The target is a zinc-ribbon domain-containing protein from Sphingomonadaceae.

Target sequence: MARYVNGLKVPTAIFEAAAFHYDVKVSCRCGHTAVFAPHGLWWKFYRKGWHDNFFDARERFYCRMCWLAAKRKVRPIRVESVKQLIVVELPLPDERIWKRERKRFRG

Starting nanobody, numbered sequentially like the target: QVQLQESGGGLVQAGGSLRLSCTASGRTFSRYLMGWFRQAPGKDREFVAAIDGSGTTIDNAGSVKGRFTISRDNAKNTVYLQMNSLKPEDTAVYYCAAMPDTKFLTRDDAEYWGQGTQVTVSS

A model of the two together, with the target as the first chain:
């Protein structure tokens, strides 16, 4: 069931993420993440008969990075909806100034 | 939404080499992890090798390490398994498999499977 935060619906399940046009972000304790388009992810859960609320959904994933590093199938700590981000683009720096300042930074 | 077809199986003498191919239909082949599995008569299916969408080998089973090489050609939507120094123990049906190339995987097997190709290694 969706929650409301500051008057906005916040998805609590993969179906709701798809319905509300959010992507689904999966995060591991090791710091790695993946973002899934919601409709295909929902379809997989639906076909498998898996409960798609975000809490239960964690049990259906494992972090490939932890598997590669330590041969452990580590479950994500979080499954959540992500909002679209609007990126403000500003002019790029003069390349010579950037290179100069980058060199000065070398610790 | 992906269909997989293996080819290249056959009869080969021990010590010989064989190259399996698996062609994928569908969009965005480069977004899939590809893998090879095999099943000998009376045994469970076992993992052989896997490769990510960029062409980096993810893993090889210990029993084939140093002898089998997985590779892919994204322009041809094809994954290969080069099998060298073949042993009678390698006799099996070899299956191509695919799953999305993400940092997280679901706990089931691969999403898509081919029908398999027979490899028989005679002594």
């Amino acid at each position: 069931m969706a929650r409301y935060v500051n008057g906005l619906k916040v998805p609590t399940a993969i179906f709701e993420a798809a319905a509300f046009h959010y992507d689904v972000k999966v995060s591991c304790r090791c710091g790695h993440t993946a973002v899934f388009a919601p409709h295909g992810l929902w379809w997989k859960f639906y076909r498998k008969g898996w409960h798609d609320n975000f809490f239960d959904a964690r049990e259906r994933f494992y972090c490939r990075m932890c598997w590669l590093a330590a041969k452990r199938k580590v479950r994500p700590i979080r499954v959540e909806s992500v909002k679209q981000l609007i990126v403000v683009e500003l002019p790029l720096p003069d390349e010579r100034i950037w290179k100069r300042e980058r060199k000065r930074f070398r610790g | 939404q992906v269909q997989l077809q293996e080819s290249g199986g056959g009869l080969v003498q021990a010590g010989g080499s064989l190259r399996l191919s698996c062609t994928a239909s569908g969009r965005t082949f480069s977004r899939y992890l590809m893998g090879w599995f095999r099943q000998a008569p009376g045994k469970d299916r076992e993992f052989v090798a896997a490769i990510d969408g960029s062409g980096t080998t993810i893993d090889n089973a210990g029993s084939v390490k140093g002898r089998f090489t997985i590779s892919r050609d994204n322009a041809k939507n094809t994954v290969y398994l080069q099998m060298n120094s073949l042993k009678p123990e390698d006799t099996a049906v070899y299956y191509c498999a695919a799953m999305p190339d993400t940092k997280f995987l679901t706990r089931d097997d691969a999403e898509y499977w081919g029908q398999g190709t027979q490899v028989t290694v005679s002594s």

All the structures and binding effects described here are predicted by computer, and none has been measured.

In the D101→Y mutant, the predicted interaction with the target is weakened. D101, in the nanobody's CDR3 loop, forms a salt bridge with the target's R64, and a neutral tyrosine cannot supply that charge pairing. The mutant has no reliable modelled pose, so blaming the missing bridge is an inference.

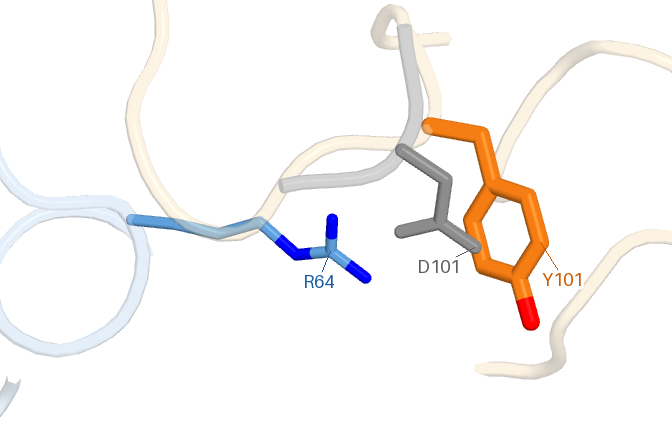
D101→Y beside the target's R64, with the old side chain in gray, the new one in orange and the target in blue. In every panel, a dashed line is a polar contact in that particular model; some don't hold up in repeat predictions, and the text doesn't count them.

I58→S is expected to weaken binding. I58, in CDR2, only grazes the target's R64 and L68, and the model cannot place the serine mutant with confidence. Such light contact does little to explain the result.

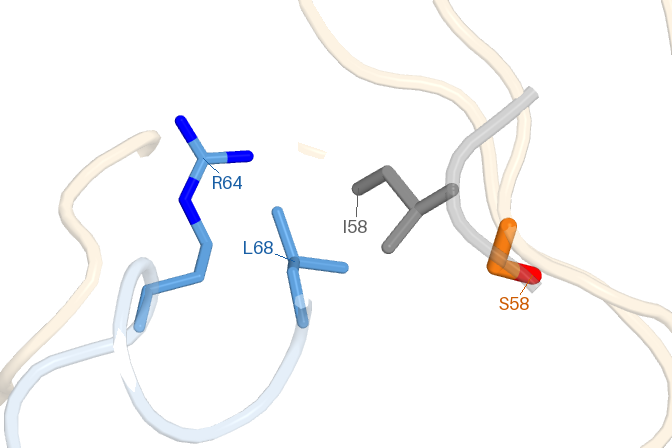
I58→S laid onto the earlier design's pose, with the target's R64 and L68.

T106→F is predicted to be strongly affinity-enhancing. In CDR3, T106 hydrogen-bonds to the target's K44 and rests against K44, W50 and F61. Phenylalanine gives up the hydrogen bond and the W50 contact, but keeps touching K44 and F61 and reaches L41 and L90. This largely hydrophobic patch probably suits a nonpolar ring better than a small hydroxyl-bearing side chain. The binder's M99 and E111 also pick up contact with the target's W67. This mutant becomes the best design so far, and the next substitutions build on it.

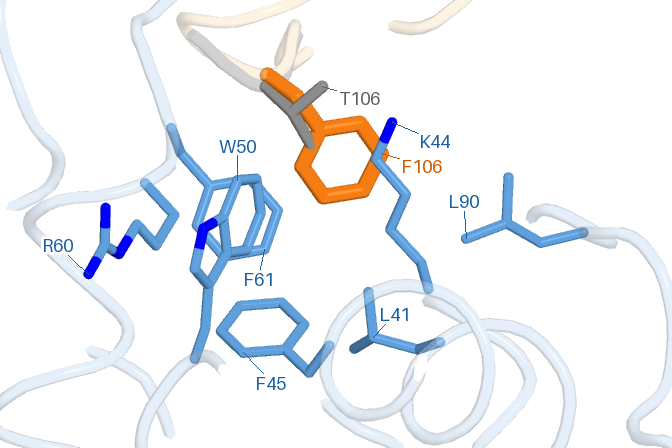
T106→F among the target's L41, K44, F45, W50, R60, F61 and L90.

With E111→D, the modelled interaction is weaker. In the best design so far, CDR3's E111 hydrogen-bonds to the target's Y62, leans on W67 and forms a salt bridge with K73. Aspartate has the same charge but is a carbon shorter, and it ends up pairing with K44 and touching P91 in a shifted pose. The binder's D108 loses its own bridge to K44. Reach seems to matter here along with charge.

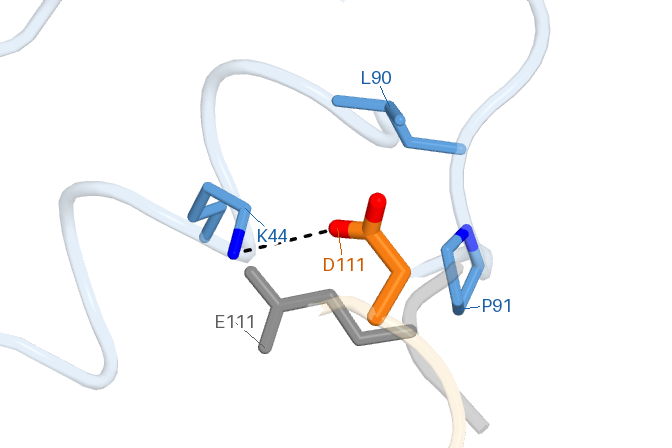
E111→D with the target's K44, L90 and P91, the old binder laid onto the new pose.

F106→W is expected to reduce binding. Tryptophan keeps the contacts with the target's L41, K44 and F61 and adds F45, W50 and R60, but loses L90. Elsewhere, the binder's F47 leaves the target's L68 and its M99 leaves W67. The larger ring may fit only by displacing the rest of the nanobody, so touching more residues need not help.

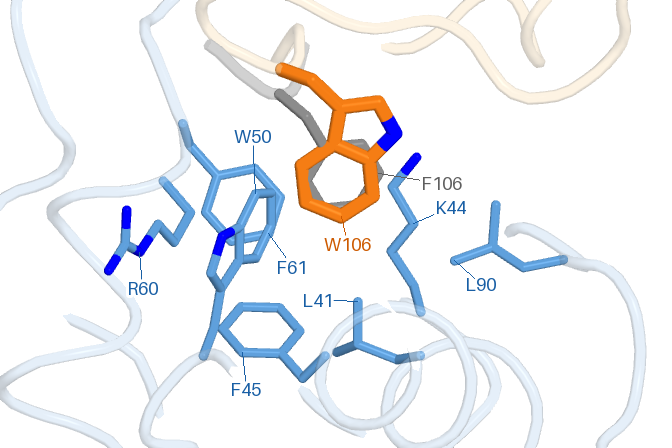
F106→W surrounded by the target's L41, K44, F45, W50, R60, F61 and L90.

The E111→Y mutant comes out as affinity-lowering in the prediction. Tyrosine still hydrogen-bonds to the target's Y62 and also packs against it, but the K73 salt bridge and the W67 contact are gone. Taken with the aspartate result, this suggests that the position needs both the charge and the length of glutamate.

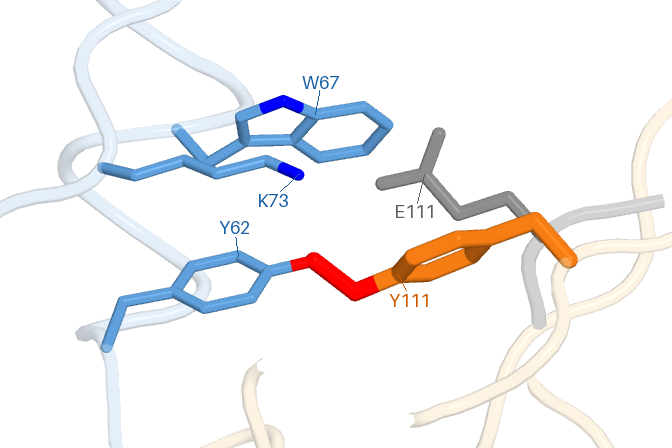
E111→Y near the target's Y62, W67 and K73.

In the M99→Q mutant, the computed interaction is weakened. CDR3's M99 lies against the target's W67, whereas glutamine finds no lasting partner, and the binder's T102 loses its backbone hydrogen bond to R64. The two side chains are similar in length, so the likely problem is offering a polar amide to an aromatic surface that suits methionine.

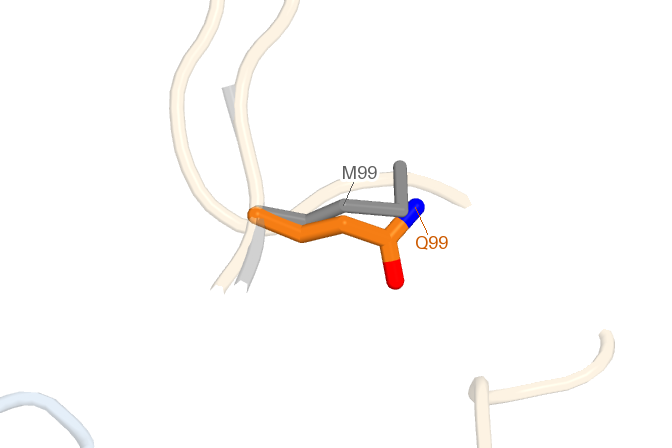
M99→Q, with the old binder laid onto the new pose and no target residue near enough to draw.

F104→H is predicted to weaken binding. F104 is the CDR3 residue most thoroughly surrounded by the target, touching V26, S27, C28, H32, T33, A34, F61, Y62, C63 and P76. Histidine holds on to only V26, C28, T33 and C63. Its smaller, more polar ring probably leaves this pocket underfilled.

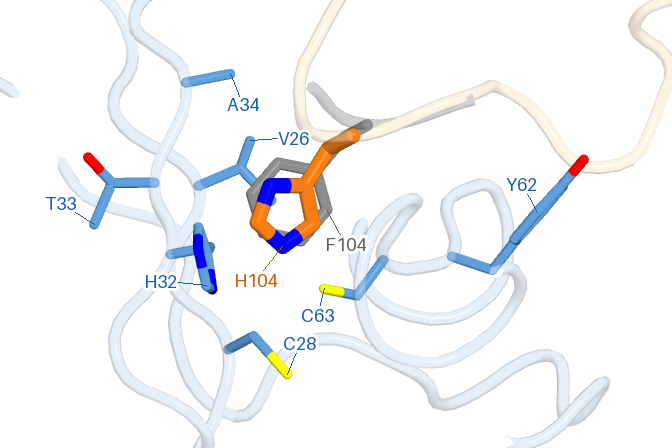
F104→H among the target's V26, C28, H32, T33, A34, Y62 and C63.

The model classes L105→Y as affinity-lowering. L105, in CDR3, makes a backbone-to-backbone hydrogen bond with the target's Y62 and packs against Y62 and R64. Tyrosine does all of the same things, so the contacts don't account for the drop, though a bulky ring may sit less comfortably here.

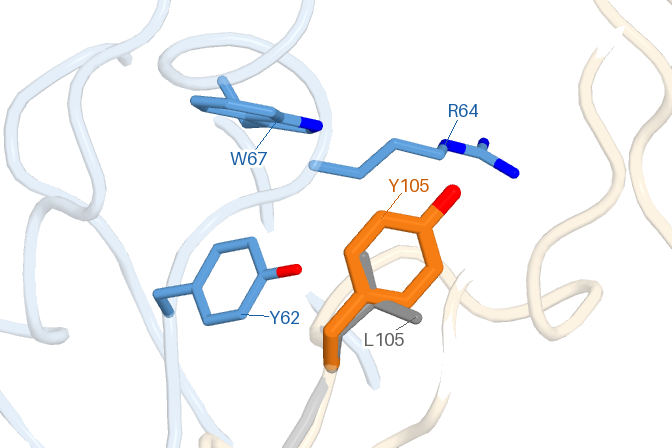
L105→Y beside the target's Y62, R64 and W67.

With T102→V, the predicted interaction is essentially preserved. This CDR3 residue makes a backbone hydrogen bond to the target's R64, which survives the substitution. Valine has nearly the shape of threonine, with a methyl in place of the hydroxyl, so that hydroxyl appears dispensable. With no clear gain, the best design so far keeps T102.

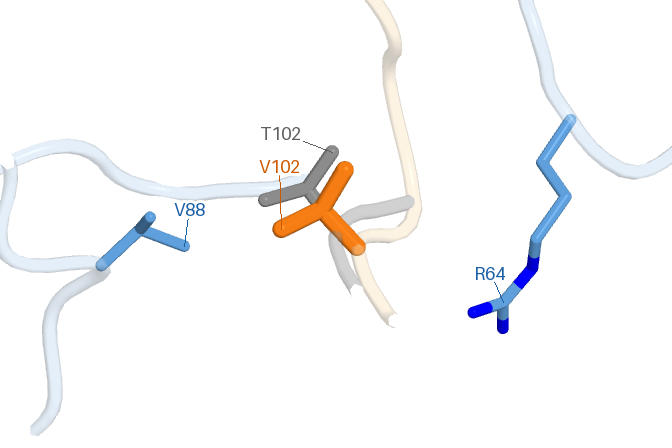
T102→V near the target's R64 and V88.

L33→W is expected to weaken binding. L33, in CDR1, rests on the target's R64, and tryptophan keeps that contact while extending to L68. No contact is lost that would explain the outcome, but the double ring could be too large for the space.

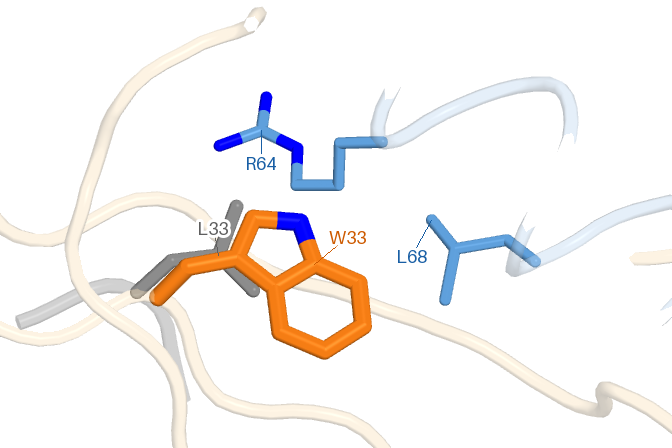
L33→W next to the target's R64 and L68.

The L105→H mutant is predicted to be affinity-lowering. Histidine retains leucine's backbone hydrogen bond to the target's Y62 and its packing on Y62 and R64. The changes come farther off: the binder's F47, M99 and D108 let go of L68, W67 and K44 respectively, while its D59 engages W67 and K71. As with tyrosine, an aromatic ring bearing a polar group seems a poor match for this spot.

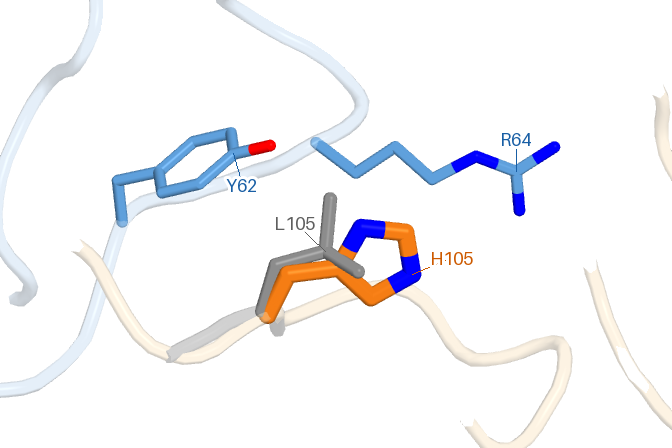
L105→H with the target's Y62 and R64.

In the K103→D mutant, the modelled interaction stays about the same. In the best design so far, CDR3's K103 holds the target only through a backbone-to-backbone hydrogen bond with R64. Aspartate keeps it, hydrogen-bonds to the target's H32 and touches H32 and M65, perhaps offsetting packing lost elsewhere. Reversing the charge has so little effect that the positive charge looks unimportant. K103 stays in the design.

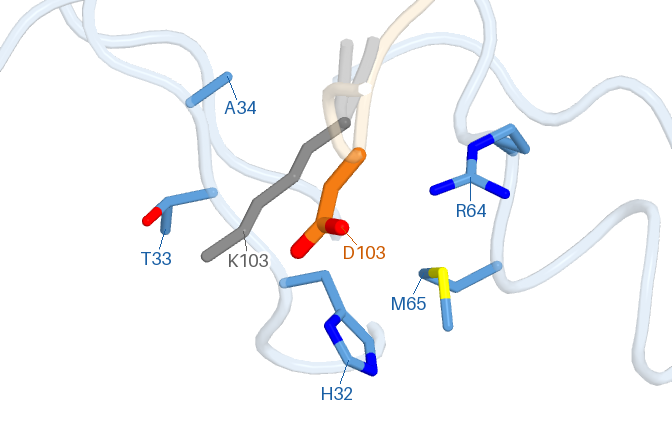
K103→D near the target's H32, T33, A34, R64 and M65.

L105→E is expected to weaken binding sharply. Leucine's packing against the target's Y62 and R64 gives way to a mutant with no trustworthy pose. A nearby arginine might seem to invite an acid, but the site probably needs a nonpolar surface, and partly burying a carboxylate is costly.

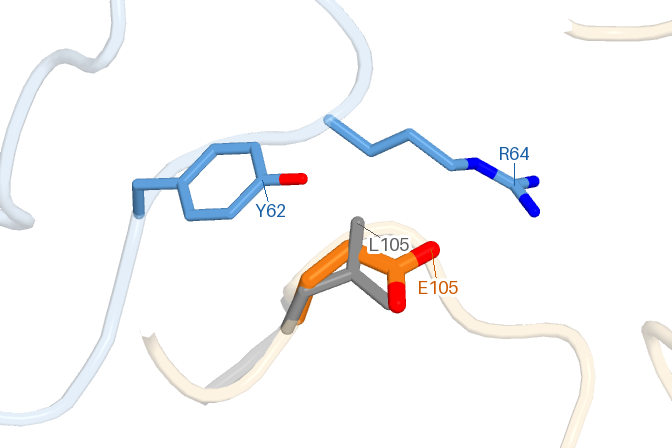
L105→E alongside the target's Y62 and R64.

K103→W is computed to be strongly affinity-lowering. The backbone hydrogen bond to the target's R64 remains, and tryptophan adds packing on H32, R64 and M65, so the contacts alone don't explain the loss. Since lysine and aspartate both work, this position may prefer a water-friendly side chain.

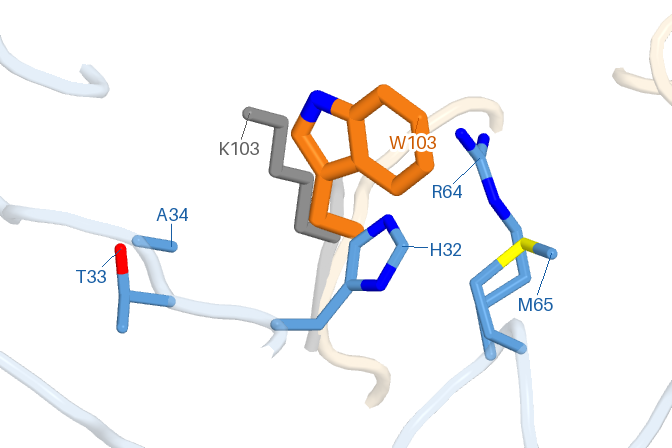
K103→W by the target's H32, T33, A34, R64 and M65.

With F106→R, the predicted interaction is much weaker. Phenylalanine nestles among the target's L41, K44, F61 and L90, while the arginine mutant cannot be positioned reliably. A positive charge is plausibly unwelcome both in a hydrophobic patch and next to the target's own K44 and R60.

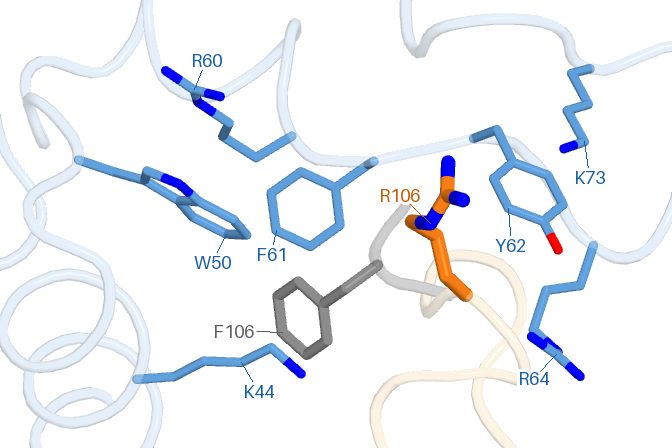
F106→R with the target's K44, W50, R60, F61, Y62, R64 and K73.

L105→P is expected to improve binding. Proline keeps the packing on the target's Y62 and R64 and the backbone hydrogen bond with Y62, in which it can only be the acceptor. The binder's D109 gains a salt bridge to K44, but that also appears with tyrosine at 105, so it is unlikely to be the whole explanation. Proline is compact and nonpolar, unlike tyrosine, histidine and glutamate, and it may stiffen CDR3 in its bound shape. It joins F106 in the best design so far.

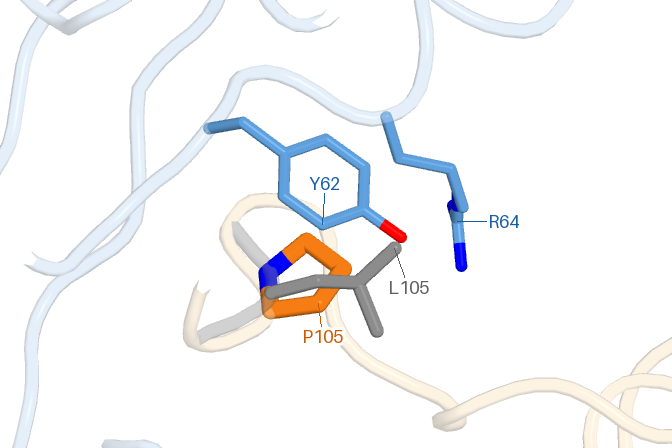
L105→P against the target's Y62 and R64.

The L33→F mutant is predicted to be affinity-enhancing. Phenylalanine keeps leucine's contact with the target's R64 and reaches L68 as well. Tryptophan touches the same residues yet fares worse than leucine in the earlier design, so the benefit probably lies in fit: a single ring spans the gap without crowding it. F33 is carried forward along with P105 and F106.

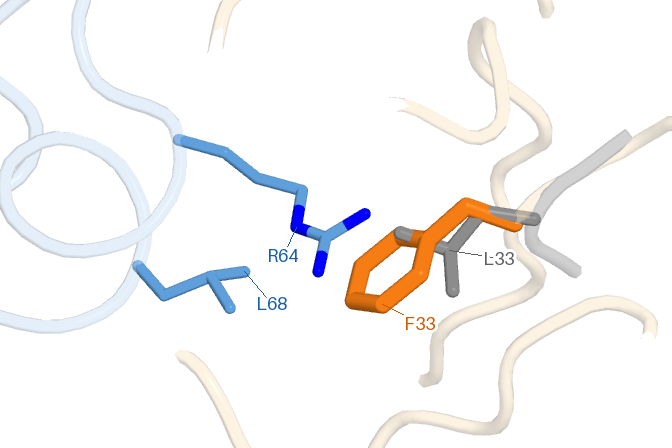
L33→F beside the target's R64 and L68.

In the K103→V mutant, the computed interaction is greatly weakened. Valine keeps the backbone hydrogen bond to the target's R64 and touches M65, but the binder's F33, F37 and F47 all lose hold of the target's L68. Both hydrophobic replacements at 103 do badly, which supports a preference for polar side chains. Valine's branching close to the backbone might also disturb the loop.

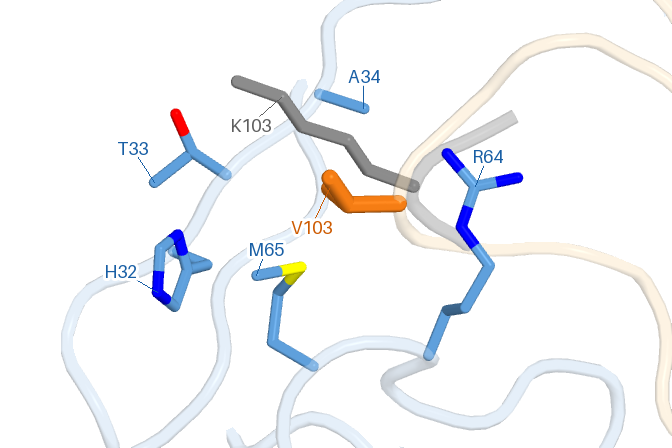
K103→V near the target's H32, T33, A34, R64 and M65.

The best design overall carries L33→F/L105→P/T106→F. It is predicted to bind far better than the starting nanobody, with a confidently modelled interface.

Final sequence: QVQLQESGGGLVQAGGSLRLSCTASGRTFSRYFMGWFRQAPGKDREFVAAIDGSGTTIDNAGSVKGRFTISRDNAKNTVYLQMNSLKPEDTAVYYCAAMPDTKFPFRDDAEYWGQGTQVTVSS

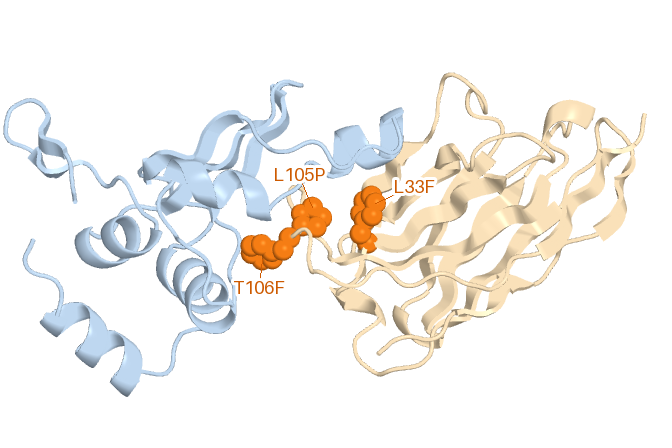
The whole final complex, with the target in pale blue, the binder in pale orange and the side chains that differ from the start as orange spheres.

For this target, the predictions favor a CDR3 that lays its backbone along the target's R60, Y62 and R64, hydrogen-bonding through binder positions 102, 103, 105 and 107, and anchors itself with phenylalanines. F104 fills the pocket lined by the target's V26, C28, F61, C63 and P76, and F106 covers the patch around L41, F61 and L90. Between them, position 105 does best with proline. Position 103 accepts lysine or aspartate, and 102 accepts threonine or valine.

Around that core, the models favor nonpolar partners for the target's W67 and L68: methionine at binder position 99 and phenylalanine at 33, supported by the framework's F37, F47 and W113. Acidic side chains meet the target's positive charges, with D101 pairing with R64 and a full-length E111 with K73. D108 and D109 pair with K44 too, though neither is tested by substitution. Isoleucine at 58 is worth keeping despite its light contact.

The predictions argue against tryptophan at 33, 103 or 106, valine at 103, charge in the form of glutamate at 105 or arginine at 106, and polar replacements at 99, 104 or 105. They also discourage removing the acid at 101 or 111, or shortening it at 111. Extra contacts alone are a poor guide here, as the favored side chains appear to be those that match their site in both size and polarity.